# An antibody Fv against a VOC family protein

Target, a VOC family protein from Pseudomonadota: MDKNNIGDMAWLDLTVDDAESVRDFYQQVIGWKSDSVSMGDYEDFVMLSPKGGDAQAGICHARGGNAELPPVWLPYFLVADIDQAVSAVEQNGGAMVTDIKSMGSDRYVIVKDPAGAHCALYYKG

Starting Fv, numbered sequentially along each chain (H: heavy, L: light; target residues have no prefix): VH: QVQLVQSGAEVKKPGASVKVSCKASGYFFGFDSIHWVRQAPGQGLEWMGRIYLRADTAKYAPRLQDRVTMTRDTSTSTVYMELSSLRSEDTAVYYCARIRTGGGGSIDVWGQGTTVTVSS VL: DVVMTQSPLSLPVTLGQPASISCKSSQSFVDDDGDAYLNWFQQRPGQSPRRLIYKVSNRASGVPDRFSGSGSGTDFTLKISRVEAEDVGVYYCMQVIDLLITFGQGTRLEIK

In silico complex, binder last:
Amino acid sequence: MDKNNIGDMAWLDLTVDDAESVRDFYQQVIGWKSDSVSMGDYEDFVMLSPKGGDAQAGICHARGGNAELPPVWLPYFLVADIDQAVSAVEQNGGAMVTDIKSMGSDRYVIVKDPAGAHCALYYKG
Amino acid sequence: QVQLVQSGAEVKKPGASVKVSCKASGYFFGFDSIHWVRQAPGQGLEWMGRIYLRADTAKYAPRLQDRVTMTRDTSTSTVYMELSSLRSEDTAVYYCARIRTGGGGSIDVWGQGTTVTVSS
Amino acid sequence: DVVMTQSPLSLPVTLGQPASISCKSSQSFVDDDGDAYLNWFQQRPGQSPRRLIYKVSNRASGVPDRFSGSGSGTDFTLKISRVEAEDVGVYYCMQVIDLLITFGQGTRLEIK
Repeated sequence: MDKNNIGDMAWLDLTVDDAESVRDFYQQVIGWKSDSVSMGDYEDFVMLSPKGGDAQAGICHARGGNAELPPVWLPYFLVADIDQAVSAVEQNGGAMVTDIKSMGSDRYVIVKDPAGAHCALYYKG
Repeated sequence: QVQLVQSGAEVKKPGASVKVSCKASGYFFGFDSIHWVRQAPGQGLEWMGRIYLRADTAKYAPRLQDRVTMTRDTSTSTVYMELSSLRSEDTAVYYCARIRTGGGGSIDVWGQGTTVTVSS
Repeated sequence: DVVMTQSPLSLPVTLGQPASISCKSSQSFVDDDGDAYLNWFQQRPGQSPRRLIYKVSNRASGVPDRFSGSGSGTDFTLKISRVEAEDVGVYYCMQVIDLLITFGQGTRLEIK
């Protein structure tokens, strides 16, 4: 899948208090494998397909910049203009869950749709 | 539209180190990984290791782990491969390459290659 | 410790004729559903490798339909139905397991 197109789902993260136990859950239920990613004094996880050939999702601790994130799967959708997207969310019955965050020149925000479902909107700078 | 652009050719003496850069443009962040692969003259492709662009976590080929270091600079979307204690057999073209999240476990983009020559 | 073995290592082919390249893994990478993370790359002289096939049989964007991949278990094949002059180069199989990459040693395709 080409992930450079506006509107594409670029990746999938889950942020939880106990990422190790949730990693183990998905390893048992789906058969995923994991690769540890150092965050200093703790690790987050890249979840891999059962044969380890393809990365599927992140399972991360609710610490640091992720401390405010809800424990729901967050698909990340690419947008052309983050400020315009946030305005459209508010105008169409959604809400921001976080402020707009930065990652280098990239910007993203966690939102809820009118049904209360969560996703992330991501601008590639 | 995704491109990997590498730094220029290097000539080094045995025992020195080399640091090759790989800048990702149009690159999407996530759990995409940048892999380093080298090719000695007339030889096949050899995997050296990989690093995630958004996390300071690398894994190295066991034969090279004592001499290779991979790092990243997220502000410039650039990864680096440094190979120390160079030997004549390290003469090769060094490629960076991407495996994207959900891309089928495959390299979808290669850098143009960086020639490193080790001679006395 | 996974080894990917290609055969032949040198493949002279008459223009317009079919070509077949074998790749054998020392360890199976096929999951229970038959899928494998087996790739084929083409490298023309002086160029970076180019992806041809991923996940055994999926052609990459822009790759002509004369290229096809097949296989299961430890045995995989790249086929070119009618070799053209532009197909000259070295072909590599590549497998990914646990985010580790292993390449075959390469097959040099030449027009005789």

All structures and binding outcomes here are predicted by a computer model, not measured.

## CDR-H3 and CDR-L3

Candidate 1, T to Y at position H:101, weakens predicted binding to the target. H:T101, in CDR-H3, rests against the target's A55, whereas the tyrosine variant cannot be placed reliably. The ring may be too large for this spot. The starting design remains the running best.

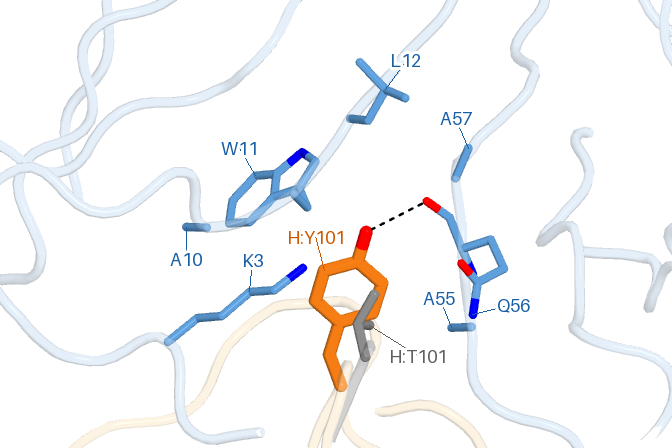
T to Y at position H:101 near W11, A55 and Q56, with the old side chain gray, the new one orange and target residues blue. Dashes in these pictures mark polar contacts in a single prediction; the text counts only contacts that most of the models share.

Computed affinity following candidate 2, V to N at position L:96, turns out lower. This CDR-L3 valine only grazes G52 and G53 in a target loop, and the variant has no dependable pose. A polar amide may be poorly satisfied where valine sits, but such faint contacts cannot settle the cause. Valine stays.

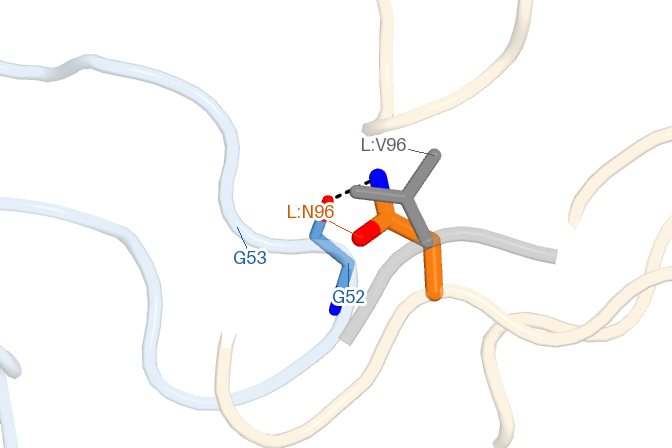
V to N at position L:96, beside the target's G52 and G53.

Relative to the running best, candidate 3, T to A at position H:101, is predicted to bind better. Where threonine lies against A55, alanine meets W11. In CDR-H1, H:F29 gains contact with L78 and H:F31 loses A57. Together with the tyrosine result, this suggests that a small side chain seats the loop better in this background. The edit is carried forward.

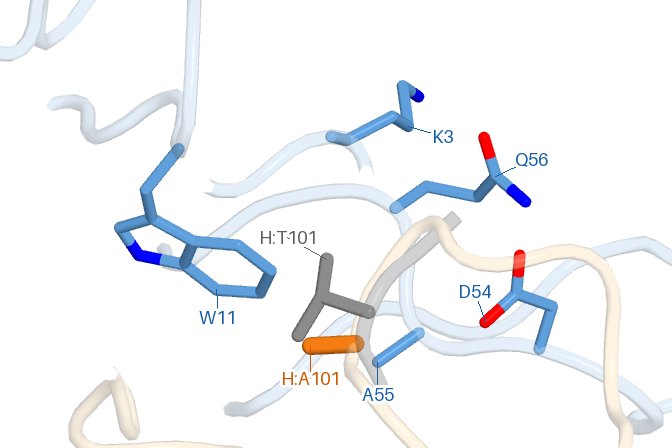
T to A at position H:101, with the target's W11, D54, A55 and Q56.

After R to T at position H:100, candidate 4 is modelled to hold the target more tightly than the running best does. The arginine lies against D2 and K3 near the target's N terminus, while threonine merely brushes D54.

The Fv also moves. H:A101 reaches A55, and the H:G105 backbone hydrogen-bonds to D54. H:T57 transfers its hydrogen bond from the backbone of S38 to that of S36, and H:Y52 gives up packing against D35 and V37. The benefit plausibly comes from this reseating, since threonine itself touches so little. This becomes the running best.

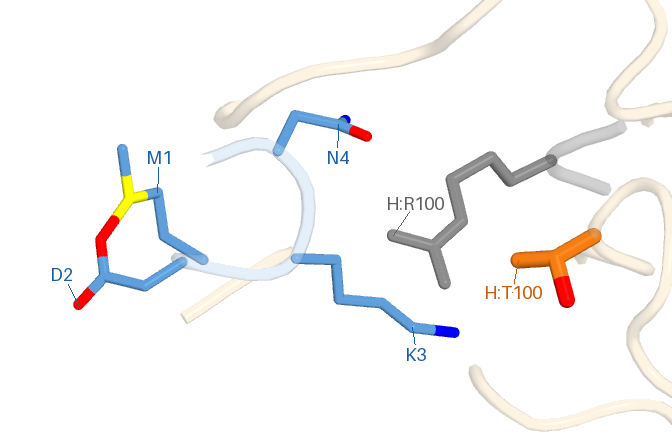
R to T at position H:100, with the target's M1, D2, K3 and N4.

## The heavy-chain loops on the target's strands

Candidate 5 pairs F to T at position H:31 with R to N at position H:50, and the result is predicted to be a far looser binder than the running best. H:F31 covers a hydrophobic patch formed by W11, V37 and V46, and H:R50, in CDR-H2, makes a salt bridge with D35. No trustworthy pose emerges for the variant. Losing the ring, the charge or both could account for the drop, and neither edit is kept.

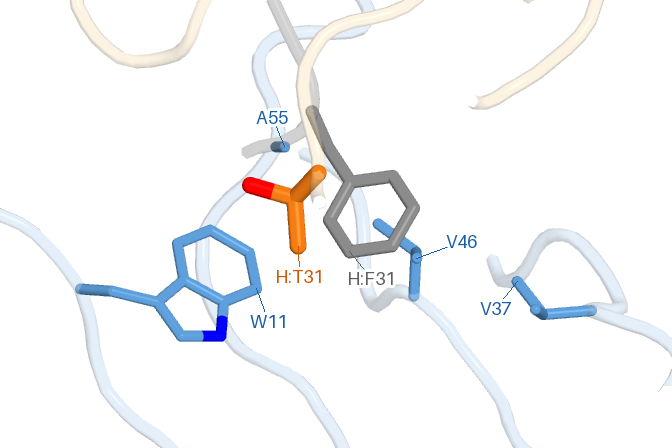
F to T at position H:31, among the target's W11, V37, V46 and A55.

Against the target, candidate 6, with F to V at position H:29 and G to R at position H:102, is predicted to perform better than the running best. H:F29 contacts N4, A10, L78 and Y122, of which valine retains only A10. H:R102 preserves the glycine's main-chain hydrogen bonds to D54 and the A55 backbone, and lays its long side chain against Q56.

Elsewhere, H:Y52 and H:T57 settle against D35, and H:A101 against W11. The arginine's added reach may help, although this comparison cannot divide the credit. Both edits are carried forward.

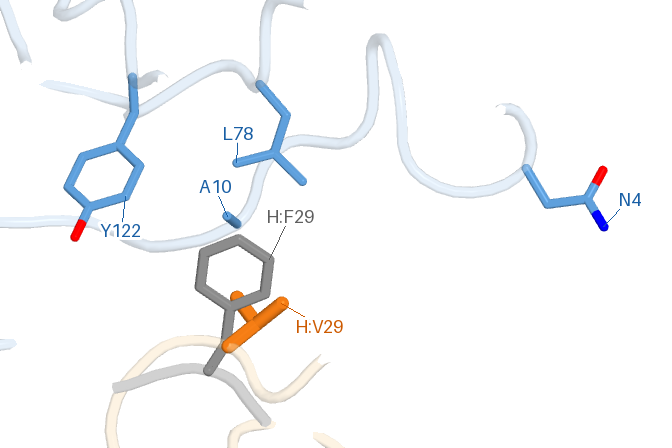
F to V at position H:29, with the target's N4, A10, L78 and Y122.

Candidate 7, F to Y at position H:31 together with T to K at position H:100, strengthens predicted binding. Tyrosine keeps the ring's contacts with W11 and V46, extends them to A55, A57 and G58, and hydrogen-bonds to D13. Lysine, like the threonine before it, only skims D54. The contacts point toward tyrosine, whose hydroxyl suits an acidic residue bordering a hydrophobic patch, but lysine's share is unknown. Both edits enter the running best.

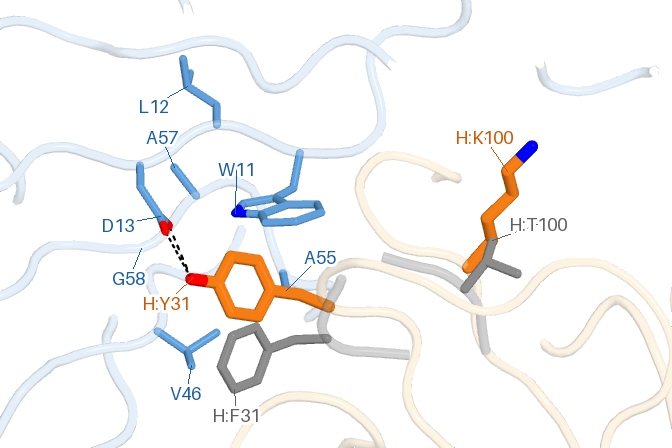
F to Y at position H:31 and T to K at position H:100, with the target's W11, D13, V46 and A57.

Predicted affinity following candidate 8, A to T at position H:101 and R to G at position H:102, turns out lower. Threonine leans on Q56 in place of alanine's contact with A55. Glycine maintains the main-chain bonds to D54 and A55. It lacks the arginine side chain, which in the running best lies along M9 and Q56 and hydrogen-bonds to the A10 backbone. That loss is a likely cause, though the paired edits obscure it. Neither is adopted.

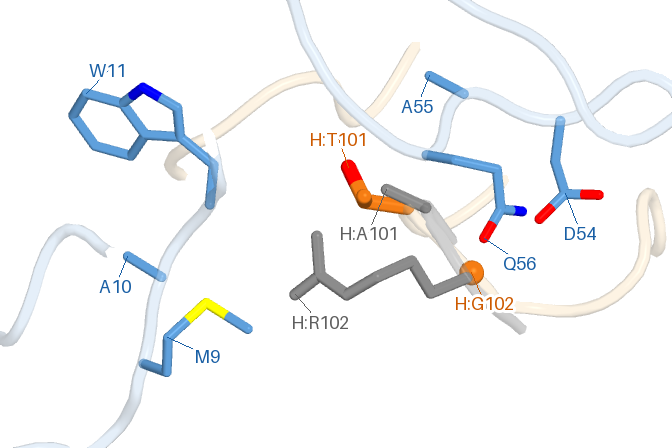
A to T at position H:101 and R to G at position H:102, with the target's M9, A10, A55 and Q56.

Relative to the running best, candidate 9, A to S at position H:55 with G to D at position H:103, is expected to bind about the same. H:55 in CDR-H2 stays peripheral, grazing V37 and V46 as alanine and V37 and S38 as serine. H:D103 keeps the backbone hydrogen bond to D54.

As the Fv repositions, H:V29 gains Y76 and Y122, and H:Y52 gains V37. Hydrogen bonds from H:T57 to S36, H:G105 to D54 and L:Y37 to K51 disappear. Gains and losses appear to cancel, and the running best is unchanged.

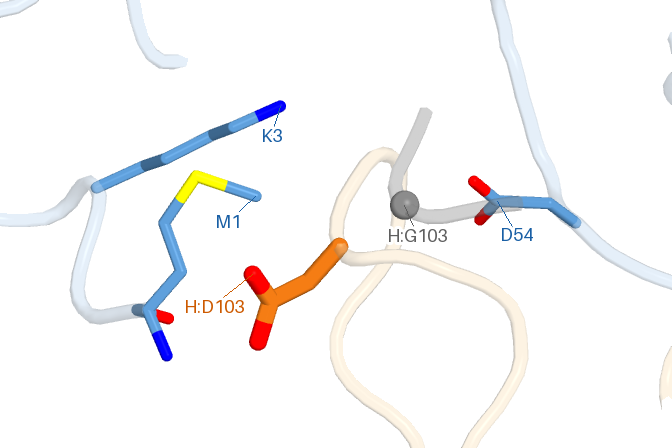
G to D at position H:103, with the target's M1, K3 and D54.

After Y to D at position H:52, candidate 10 is modelled to hold the target far more loosely than the running best does. This CDR-H2 tyrosine hydrogen-bonds to D35 and rests on V46. The variant's placement is uncertain, but aspartate would remove the ring and bring a negative charge toward D35, probably replacing attraction with repulsion. Tyrosine is retained.

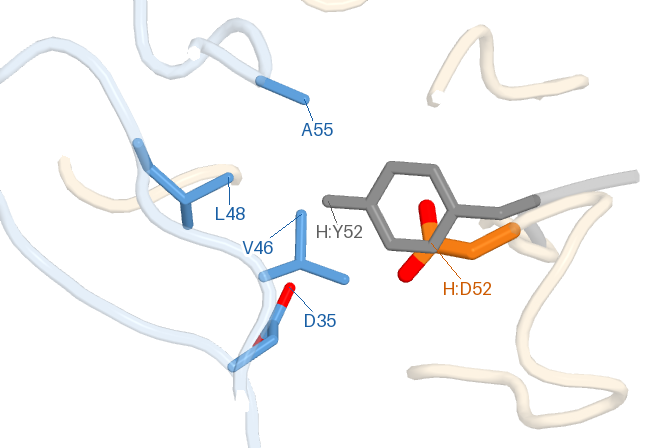
Y to D at position H:52, laid onto the earlier design's pose, with the target's D35, V46, L48 and A55.

## CDR-H1 around the target's A10 and W11

Candidate 11 tests V to S at position H:29, and the result is a looser predicted binder than the running best. Valine's packing against A10 and K124 gives way to a hydrogen bond from serine to the A10 backbone. H:K59 gains a salt bridge with D35, and L:Y37 gains a hydrogen bond to S49 and contact with G53. The backbone bonds from H:G105 to D54 and L:Y37 to K51 are lost. The new polar contacts seem not to repay these losses, so valine stays.

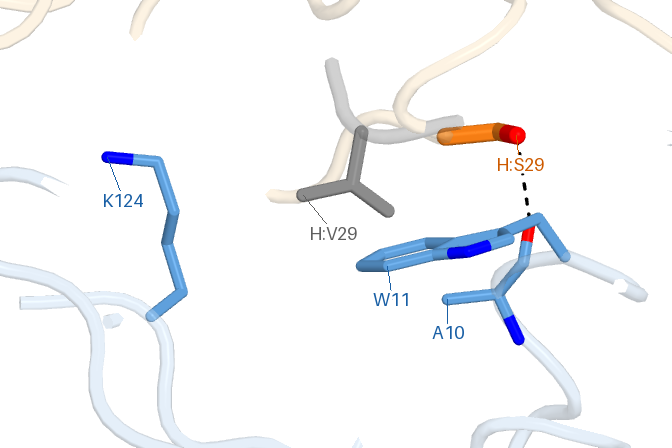
V to S at position H:29, beside the target's A10, W11 and K124.

Against the target, candidate 12, with G to A at position H:30 and I to L at position H:99, performs far worse in the model than the running best. H:30 only skirts W11 in either form, and H:99, in CDR-H3, trades a faint contact with D54 for one with G53.

H:Y27 gains A10, H:K59 pairs with D35 and L:Y37 bonds to S49, while the backbone bonds from H:G105 to D54 and L:Y37 to K51 again break. These changes do not explain so large a drop. Either edit might disturb the shape of its loop, and both are set aside.

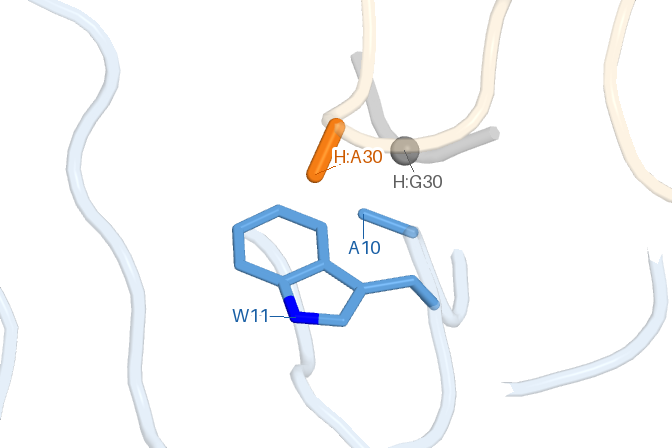
G to A at position H:30, beside the target's A10 and W11.

Candidate 13, G to L at position H:30, weakens computed binding. Glycine scarcely meets W11, whereas leucine reaches M103, and H:T57 loses its hydrogen bond to the S36 backbone. An added hydrophobic contact is therefore no guarantee of improvement. Glycine may allow a backbone conformation that larger residues resist, and it is kept.

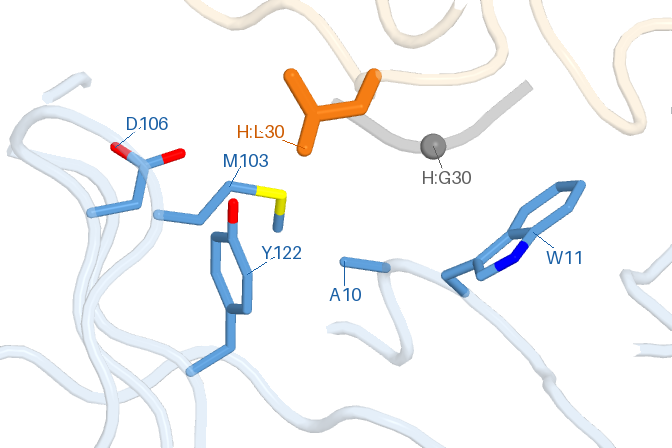
G to L at position H:30, with the target's W11, M103 and Y122.

Modelled affinity following candidate 14, Y to I at position H:31, turns out lower. Isoleucine still touches A55 and A57 but gives up W11, V46, G58 and the hydrogen bond to D13. H:V29 picks up L78. Hydrophobicity alone seems insufficient at a site that accommodates a long, flat ring with a polar tip. Tyrosine remains.

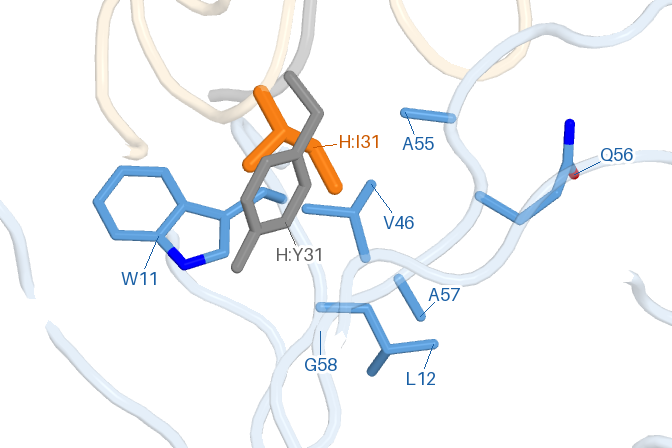
Y to I at position H:31, among the target's W11, V46, A55, A57 and G58.

## The target's D54 loop and the interface rim

Relative to the running best, candidate 15, R to N at position H:54 with G to D at position H:105, is predicted to bind worse. H:R54 in CDR-H2 has only a glancing contact with M103, and asparagine finds no lasting partner. H:G105 bonds through its backbone to the target's D54. Aspartate instead bonds to the D54 backbone and presses against that residue, bringing like charges together. L:Y37 also loses its backbone bond to K51. Repulsion is a reasonable explanation, though it is not tested alone, and neither edit is kept.

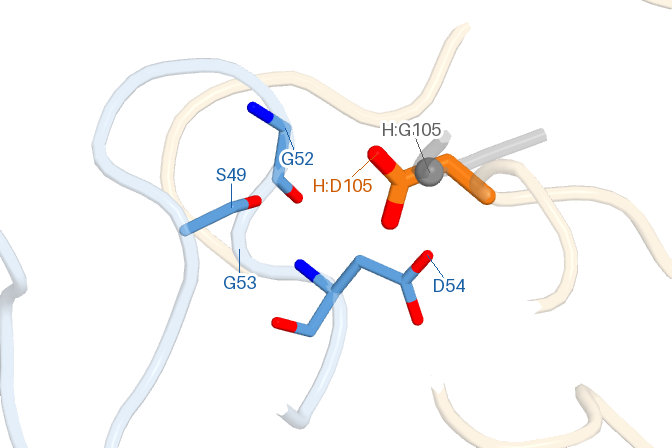
G to D at position H:105, with the target's S49, G52, G53 and D54.

After R to G at position H:102, candidate 16 is predicted to hold the target far more loosely than the running best does. The main-chain bonds to D54 and A55 survive, but the contacts with M9 and Q56 and the hydrogen bond to A10 vanish. The Fv shifts, bringing H:K100 against D2 and K3.

This single edit isolates the arginine as a major contributor, probably because it ties CDR-H3 to a further stretch of the target. The penalty is milder in candidate 8, which also carries H:T101, so the preference at H:101 appears to depend on its surroundings. Arginine stays.

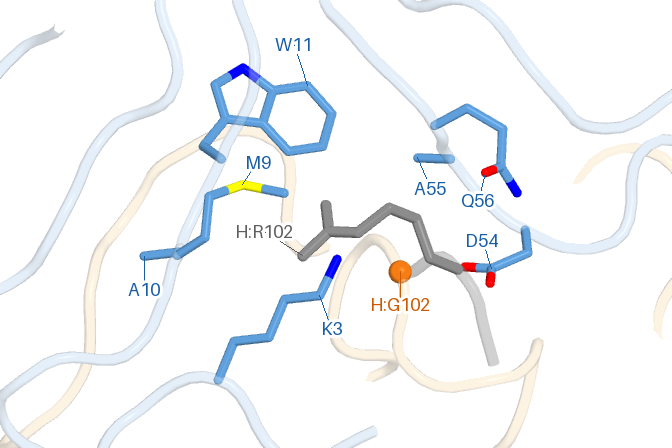
R to G at position H:102, with the target's M9, A10, D54, A55 and Q56.

Candidate 17 tests D to E at position L:98, and the result is predicted to be about as tight a binder as the running best. The CDR-L3 aspartate hardly reaches K33, and glutamate makes no persistent target contact. Lengthening an acidic side chain at this edge seems to matter little, and the edit is not carried forward.

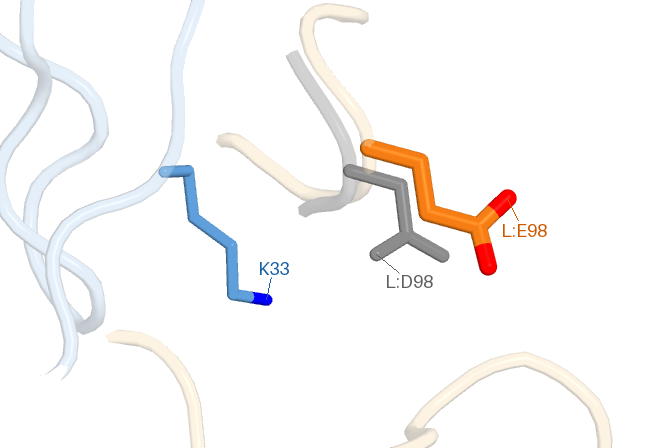
D to E at position L:98, near the target's K33.

## The whole interface

The overall best is candidate 7, which has a confidently modelled interface and is predicted to bind far better than the starting Fv. It differs from the start in carrying H:V29, H:Y31, H:K100, H:A101 and H:R102.

Its sequence: VH: QVQLVQSGAEVKKPGASVKVSCKASGYFVGYDSIHWVRQAPGQGLEWMGRIYLRADTAKYAPRLQDRVTMTRDTSTSTVYMELSSLRSEDTAVYYCARIKARGGGSIDVWGQGTTVTVSS VL: DVVMTQSPLSLPVTLGQPASISCKSSQSFVDDDGDAYLNWFQQRPGQSPRRLIYKVSNRASGVPDRFSGSGSGTDFTLKISRVEAEDVGVYYCMQVIDLLITFGQGTRLEIK

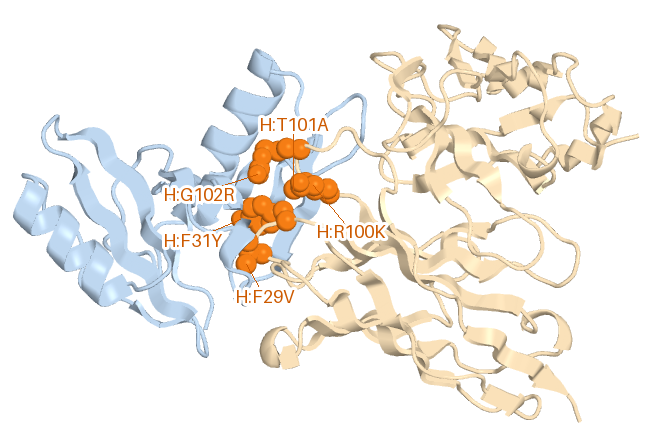
The final complex, with the target pale blue, the binder pale orange and the side chains that differ from the start as orange spheres.

The predictions favor an interface carried mainly by the heavy chain. They call for an aromatic ring at H:31, with tyrosine able both to cover W11 and V46 and to bond to D13. At H:102 they favor arginine, spanning M9, A10 and Q56. The acidic D35 is best met by tyrosine at H:52 and probably arginine at H:50, although the latter is changed only in a pair.

Around these anchors, the favored design has a compact hydrophobic residue at H:29, glycine at H:30 and a small residue at H:101. The glycines from H:103 to H:105 offer their backbone to D54. On the light chain, L:Y37, L:V96 and L:L99 lie against K51, G52 and L48, respectively. The peripheral H:55 and L:98 appear to tolerate conservative edits.

The predictions argue against acidic side chains facing D35 from H:52 or, less certainly, D54 from H:105. They also disfavor bulk at H:30 or H:101, and polar replacements for the valines at H:29 and L:96. Even residues that scarcely meet the target call for care, since they may shape the loops that present the anchors.